# Tuning a minibinder against a lipoprotein, swap by swap

The target was a lipoprotein, and the sequence used may represent just one domain of it. Its binding site combined a surface of β-strands with neighbouring loops, mixing hydrophobic and acidic side chains.

Target sequence: MKRTLLLALILLLTACGQNDDDITGDPNSPGYVATQYFYALYNHDNLERATQYATPKLARIMRSYGTASQFTRNLVNLQYDQVTIELDRTEMSVRQQYGDRATINLVFTGHFHGNQVDDMRSVKMIRERGDWLVSEIVPDPYGR

Starting minibinder, 63 residues: PPPPDKHALVRWYYEMQDLLPRSEDDPEAAERLEALYRRFRENFPHFRRGLLDLIERVIAARR

Computed backbone of the complex, before any changes:
């Protein structure tokens, strides 16, 4: 009775206290999906895994590059040996979620060939049949 | 020293993007753009996107 409720409450507190849960939070959220998409590309170096978080159209484009590293080098134009990927939770990202569409901003910090490289990317998300998917990596309008 | 505030990175980046087209005809926007650009570079010296290269050129051309 009381002891069972206390044990359940303690388990909830430990789960809520993990900062990594915010990155991997609700698996149905567009932020979670966008983060997992880039983790698959950069941390898993796994193109096929990343395509599971993408629309069929984006997945076909991704597969045309052959490997995760070719895709990240050429389309994303951002390479890492080691990277941390963080979801931007400011009003810029939160206010851009409307209905079955969202725009997610991600901050990348890490190293490539001995140099620190910090950057950001925006992705457009679309919800199809209850699943959020990456539909587009927003191009750099200024040619980087 | 504390790590840079990632919320400031995204917020300042988009503010610079908004200021850039206005800076051509508005001296106050141009001054704000230069001040924000310098502050951004101080806080995020390893951040590299094409917007920053363009802003640097615009600032240099104005002087």

The binder's first helix lay across the target's Glu86, Asp88, Asn105 and Met120. A binder loop, His46 to Arg49, ran along the target strand carrying Asp118 to Met120, and the binder's third helix met the target's Asp140 and Tyr142. All structures and outcomes described here were computed predictions, unverified by experiment.

Each variant was built on the working design, the best one so far, and compared with it.

## 1. Q17S and R49S

Swapping in Q17S and R49S left predicted binding about the same. The binder's Arg49 had formed salt bridges with the target's Asp119 and Asp140, whereas serine only grazed target Arg144. In the first helix, Ser17 hydrogen-bonded to target Tyr142, where glutamine had rested. Either that bond offset the loss, or the salt bridges added little in this setting. Neither swap was kept.

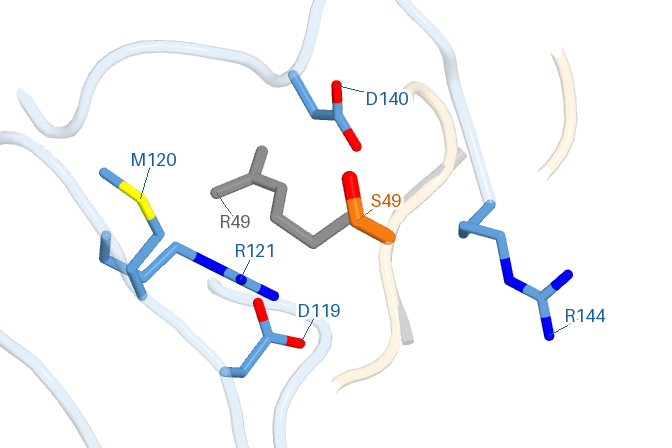
R49S, with the old side chain in gray, the new one in orange, and target residues including Asp119, Asp140 and Arg144 in blue. In every panel, a dashed line is a polar contact in that particular model; a bond that most other predictions lack is treated as absent in the text.

## 2. L9R and V10I

The L9R and V10I variant's modelled engagement with the target faded, and it was dropped. In the first helix, Leu9 had brushed the target's Val107 and Met120, while Val10 sat against Asp88 and Met120. The variant could not be placed reliably on the target. A charge beside hydrophobic residues, extra bulk at position 10, or both may have been responsible.

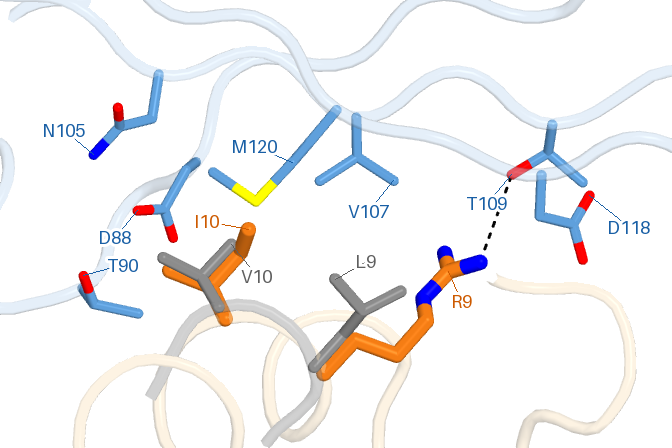
L9R and V10I near the target's Asp88, Asn105, Val107 and Met120.

## 3. L9S and F47M

In the model, L9S with F47M rendered the binder no more or less sticky. Ser9 kept leucine's glancing contact with the target's Val107 and Met120, and in the loop Met47 covered target Asp118, Asp119 and Met120 as phenylalanine had. Methionine apparently could stand in for the ring here. The starting design remained the working design.

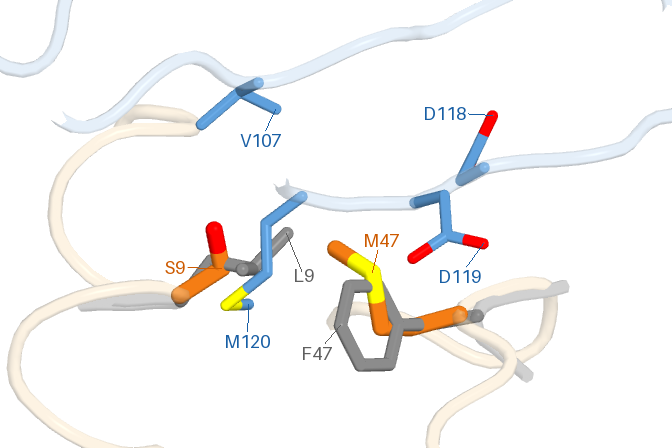
L9S and F47M with the target's Val107, Asp118, Asp119 and Met120.

## 4. F47Y and R49F

F47Y with R49F was predicted to be strongly detrimental to binding and was discarded. The swaps added a hydroxyl to the binder ring lying on target Asp118 to Met120, and removed the positive charge facing Asp119 and Asp140. Either might have suited that surface poorly, but no dependable bound structure emerged to distinguish them.

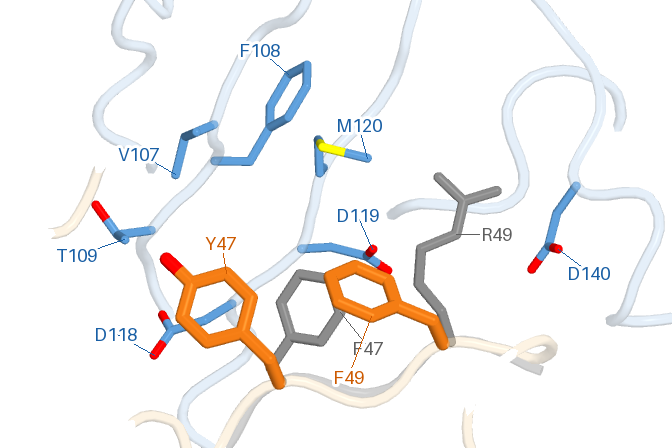
F47Y and R49F beside the target's Asp118, Asp119, Met120 and Asp140.

## 5. F47Y and R49A

With F47Y and R49A in place, predicted binding was compromised, so this pair was also dropped. The binder's placement was again uncertain. The milder loss suggested that alanine was easier to accommodate than phenylalanine beside the target's aspartates. Tyr47 was common to both variants, but its own effect was not isolated.

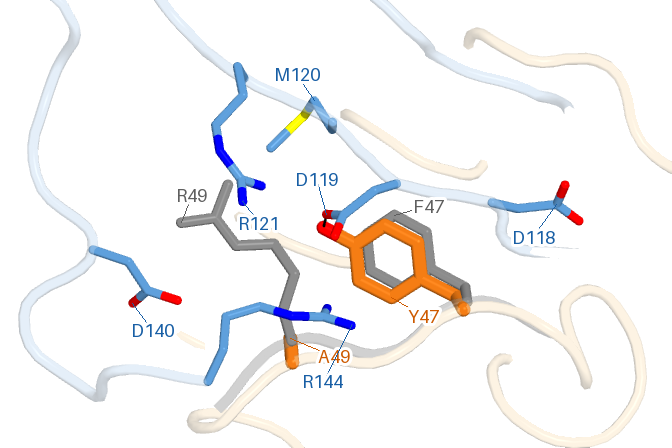
F47Y and R49A beside the target's Asp118, Asp119, Met120 and Asp140.

## 6. K6R

The K6R variant's computed engagement remained steady. Lys6, in the binder's first helix, had formed a salt bridge with target Glu86, and arginine leaned against the same residue without that bridge. One long, positive side chain seemed about as useful as the other, and lysine stayed.

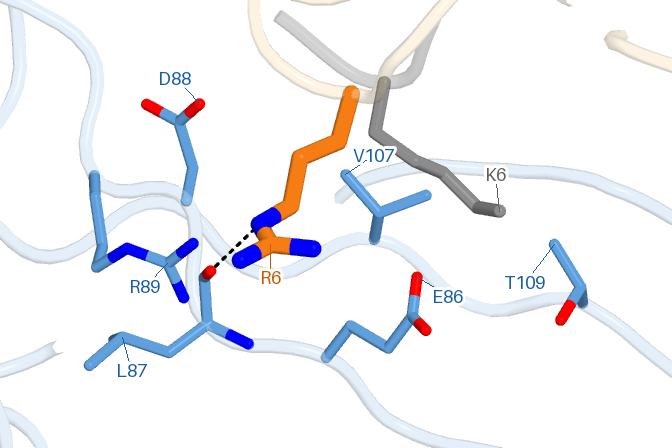
K6R near the target's Glu86, Asp88 and Val107.

## 7. Y14F and G50P

Together, Y14F and G50P rendered the modelled binder far stickier toward the target. In the first helix, Phe14 gave up tyrosine's hydrogen bonds to target Asn105 and Ser122 but still nestled against Met92, Asn105 and Met120. At the start of the third helix, Gly50's backbone hydrogen bond to target Asp140 gave way to a proline ring touching Asp140, Tyr142 and Gly143.

Proline adds nonpolar surface and restricts the backbone, which often suits the first turn of a helix. That could explain the gain, although neither swap was tested alone. Both entered the working design.

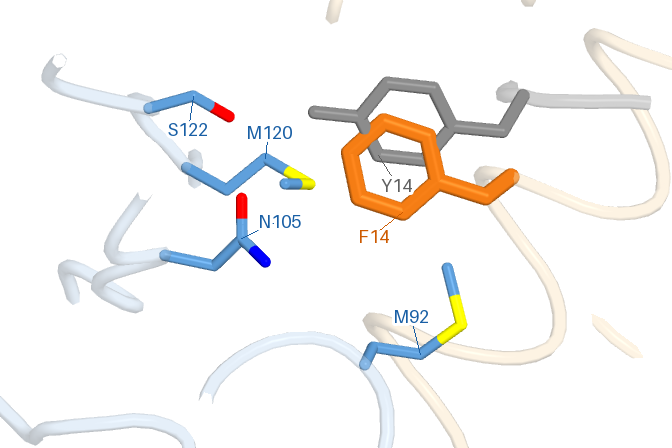
Y14F among the target's Met92, Asn105, Met120 and Ser122.

## 8. R49S and P50G

Relative to the new working design, R49S with P50G was predicted to be highly detrimental. The binder's Ser49 held no lasting contact in place of the salt bridges, and Gly50 merely skimmed target Asp140 and Tyr142. Since R49S had been tolerated in variant 1, losing proline was a plausible cause, though arginine may have mattered more here. Neither swap was kept.

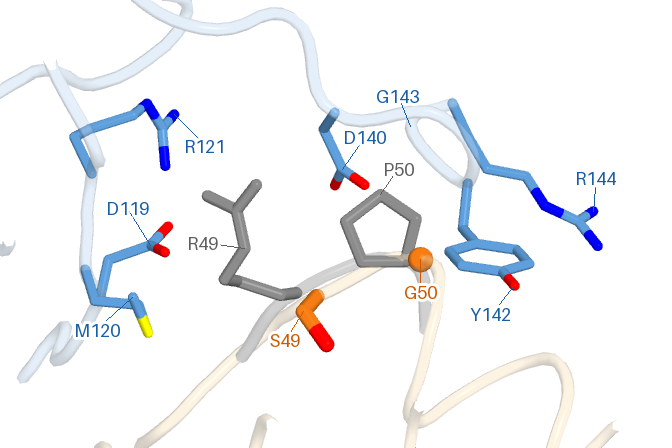
R49S and P50G facing the target's Asp119, Asp140, Tyr142 and Gly143.

## 9. L54V

Making L54V left expected binding essentially untouched. Leucine and the shorter valine both reached target Tyr142 from the binder's third helix, suggesting some freedom in the size of this hydrophobic side chain. The working design retained leucine.

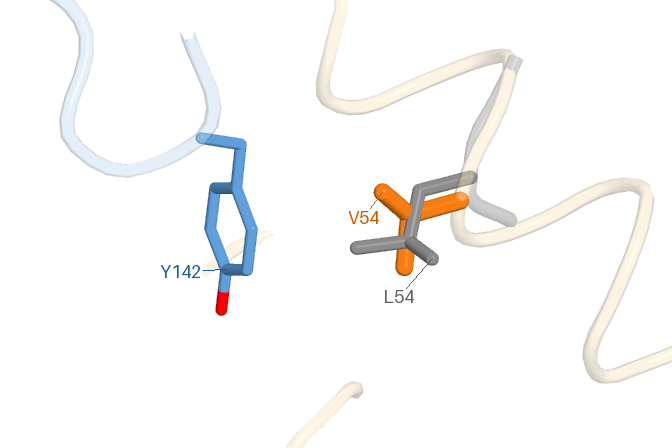
L54V next to the target's Tyr142.

## 10. F14I

The F14I variant's predicted engagement weakened. The binder's Phe14 had fitted against target Met92, Asn105 and Met120, but isoleucine scarcely reached the latter two. Elsewhere, binder Arg48 lost its backbone bond to target Asp118, and Pro50 lost its packing against Asp140 and Tyr142. New contacts from binder Leu9 and Tyr13 evidently did not compensate. The broad aromatic ring may have helped seat the whole binder, and it stayed.

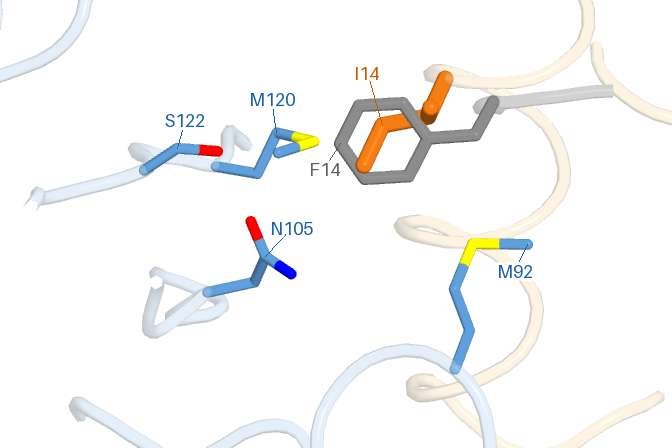
F14I among the target's Met92, Asn105, Met120 and Ser122.

## 11. F47M

On its own, F47M made the binder less sticky in the model and was rejected. Met47 still lay against target Asp118 and Asp119 but lost Met120. In variant 3, on the starting design and alongside L9S, methionine had kept that contact with no net cost. The comparison suggested that reaching the target's hydrophobic Met120 was an important part of this position's job.

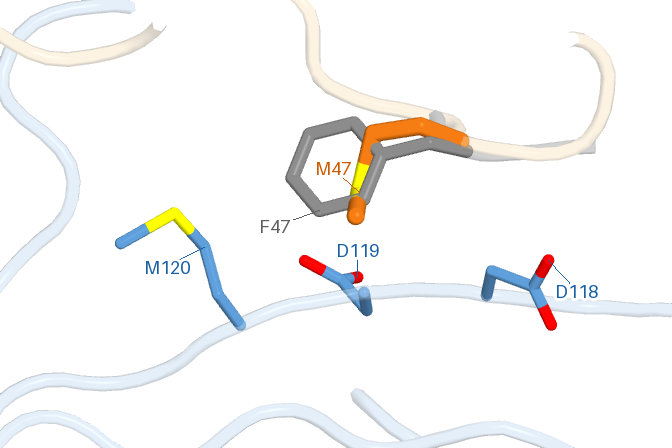
F47M alongside the target's Asp118, Asp119 and Met120.

## 12. K6A

K6A was predicted to be beneficial for binding. The binder surrendered its salt bridge to target Glu86, and Ala6 settled against target Val107. Exposed salt bridges often yield little because water competes for both charges, so a small, helix-favoring residue on a hydrophobic neighbour may have been the better trade. The gain came despite lost contacts between binder Phe14 and target Met92, and between binder Pro50 and target Gly143. K6A joined the working design.

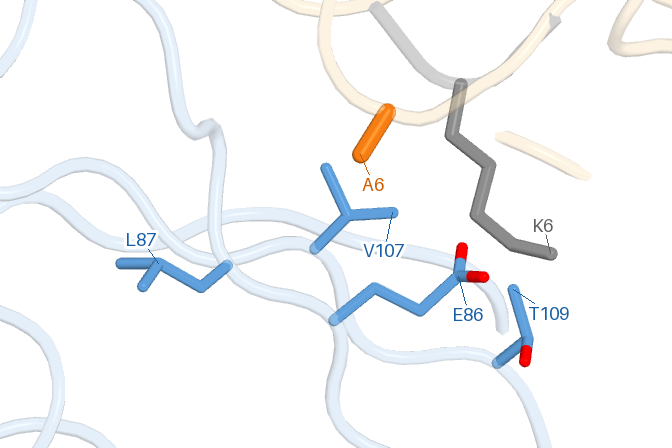
K6A near the target's Glu86 and Val107.

## 13. F47I and R48V

With F47I and R48V, computed binding was severely compromised, and the pair was discarded. The binder's Phe47 had covered target Asp118 to Met120, while Arg48 bonded to Asp118 backbone to backbone. Adjacent β-branched residues might have distorted the loop, or the missing ring might have cost too much packing. Without a trustworthy bound arrangement, the cause stayed open.

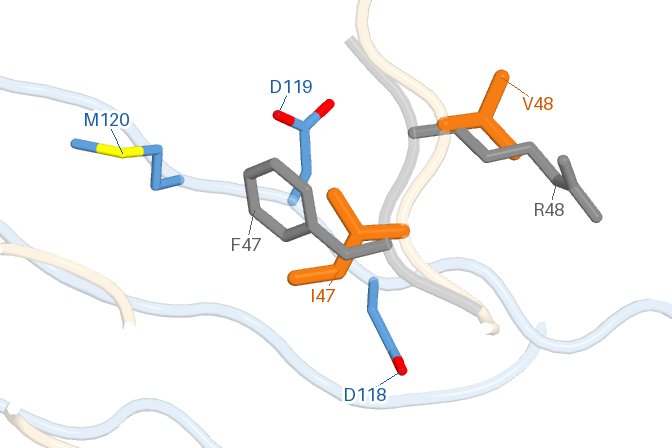
F47I and R48V, laid onto the earlier design's pose, with the target's Asp118, Asp119 and Met120.

## 14. A6R

The A6R variant's modelled engagement faded. Binder Arg6 restored a salt bridge to target Glu86, but alanine's contact with Val107 disappeared, as did a hydrogen bond from binder His7 to target Asp88. This supported the inference that a compact fit was worth more here than charge pairing. Alanine stayed.

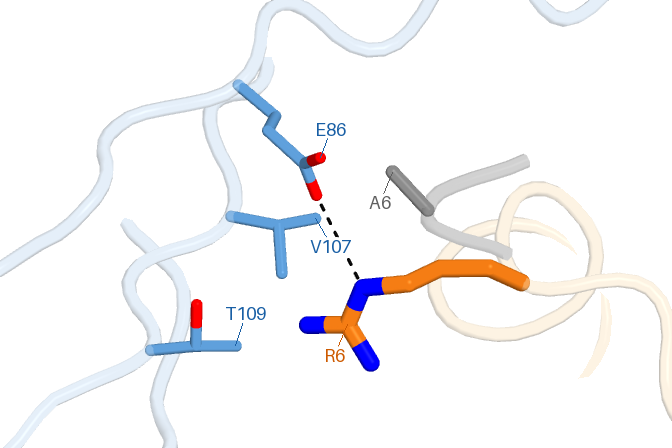
A6R, with the old binder laid onto the new pose, near the target's Glu86, Val107 and Thr109.

## 15. A6E and L54K

A6E with L54K rendered the binder far less sticky in the prediction. Binder Glu6 still touched target Val107 but brought a negative charge close to Glu86. Binder Lys54 still met target Tyr142 but introduced a charge where leucine had been nonpolar. Repulsion at position 6 was a plausible cause, though either swap could have contributed. Neither was kept.

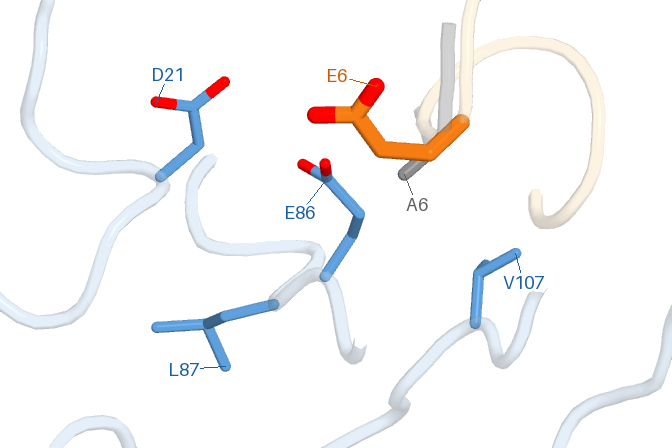
A6E near the target's Glu86, Leu87 and Val107.

## 16. R49Q and P50G

R49Q with P50G was expected to be very detrimental to binding and was set aside. Binder Gln49 hydrogen-bonded to target Asp119 and the Met120 backbone but, being neutral, formed no salt bridges. Gly50 made only faint contact with the target loop around Tyr142. As in variant 8, removing the charge and the proline together was costly, even with polar contacts preserved this time.

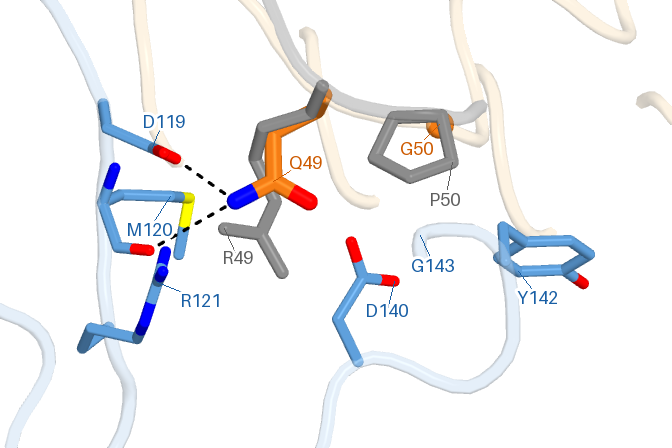
R49Q and P50G facing the target's Asp119, Met120, Asp140 and Tyr142.

## 17. A8V and Q17E

After A8V and Q17E, predicted binding was much as before. Neither alanine nor valine at binder position 8 held a consistent target contact, and Glu17 rested on target Tyr142 as the similarly shaped glutamine had. These first-helix positions appeared tolerant, and the working design was unchanged.

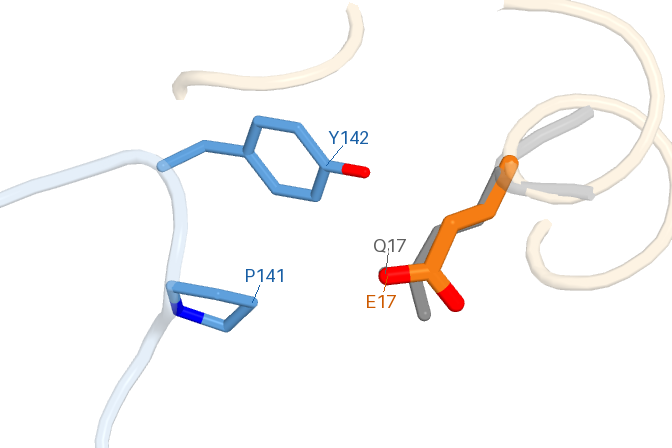
Q17E beside the target's Pro141 and Tyr142.

## 18. H46N and R49H

The H46N and R49H variant's computed engagement fell sharply. Binder Asn46 preserved the backbone bond to target Asp118 and added a hydrogen bond to Gln116. His49, shorter than arginine and mostly neutral, traded the salt bridges for a hydrogen bond to target Asp140 and contact with Tyr142. Meanwhile, binder Arg48 lost its backbone bond to Asp118, and Pro50 came off Tyr142. The pair seemed to have unsettled the loop and was not kept.

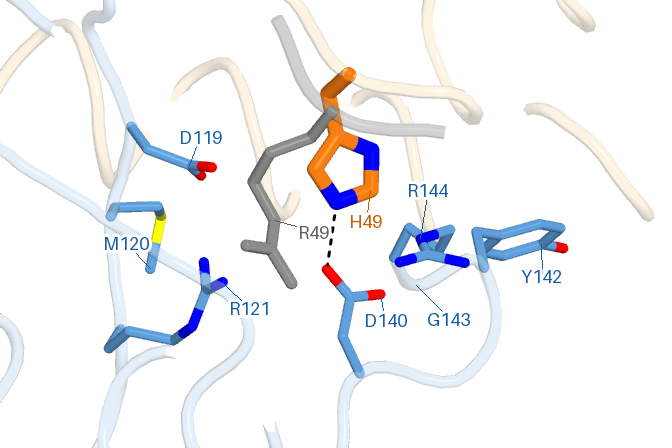
R49H near the target's Asp119, Asp140 and Tyr142.

## The resulting design and what the target wanted

The best design overall was variant 12, carrying K6A, Y14F and G50P. It was predicted to bind far better than the starting design, with a confidently modelled interface.

Final sequence: PPPPDAHALVRWYFEMQDLLPRSEDDPEAAERLEALYRRFRENFPHFRRPLLDLIERVIAARR

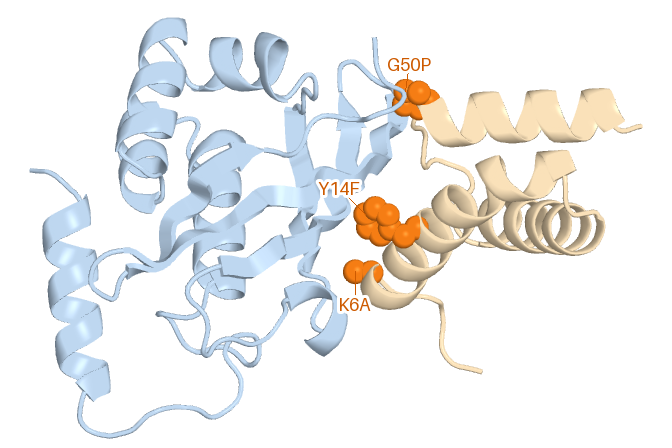
The final complex, with the target in pale blue, the binder in pale orange and the side chains changed by K6A, Y14F and G50P as orange spheres.

Along the binder's first helix, the predictions favored nonpolar side chains over the target's strands: a small Ala6 against Val107, with Val10 and an aromatic Phe14 against Met120. In the binder's loop, they favored backbone pairing from positions 46 and 48 to target Asp118, and a Phe47 that reached Met120. Arg49 complemented the target's Asp119 and Asp140, although one early variant did without it. In the third helix, they favored Pro50, introduced together with Phe14, and hydrophobic residues at 51 and 54 around target Tyr142. Binder positions 8 and 17 accepted the changes tried, and 54 accepted valine.

The predictions argued against long, charged side chains at binder position 6 and against trading Phe14 for isoleucine or, in the improved design, Phe47 for methionine. Paired swaps, whose individual effects remained unresolved, also warned against combining L9R with V10I or A6E with L54K, altering two loop residues at once, and removing Arg49 and Pro50 together.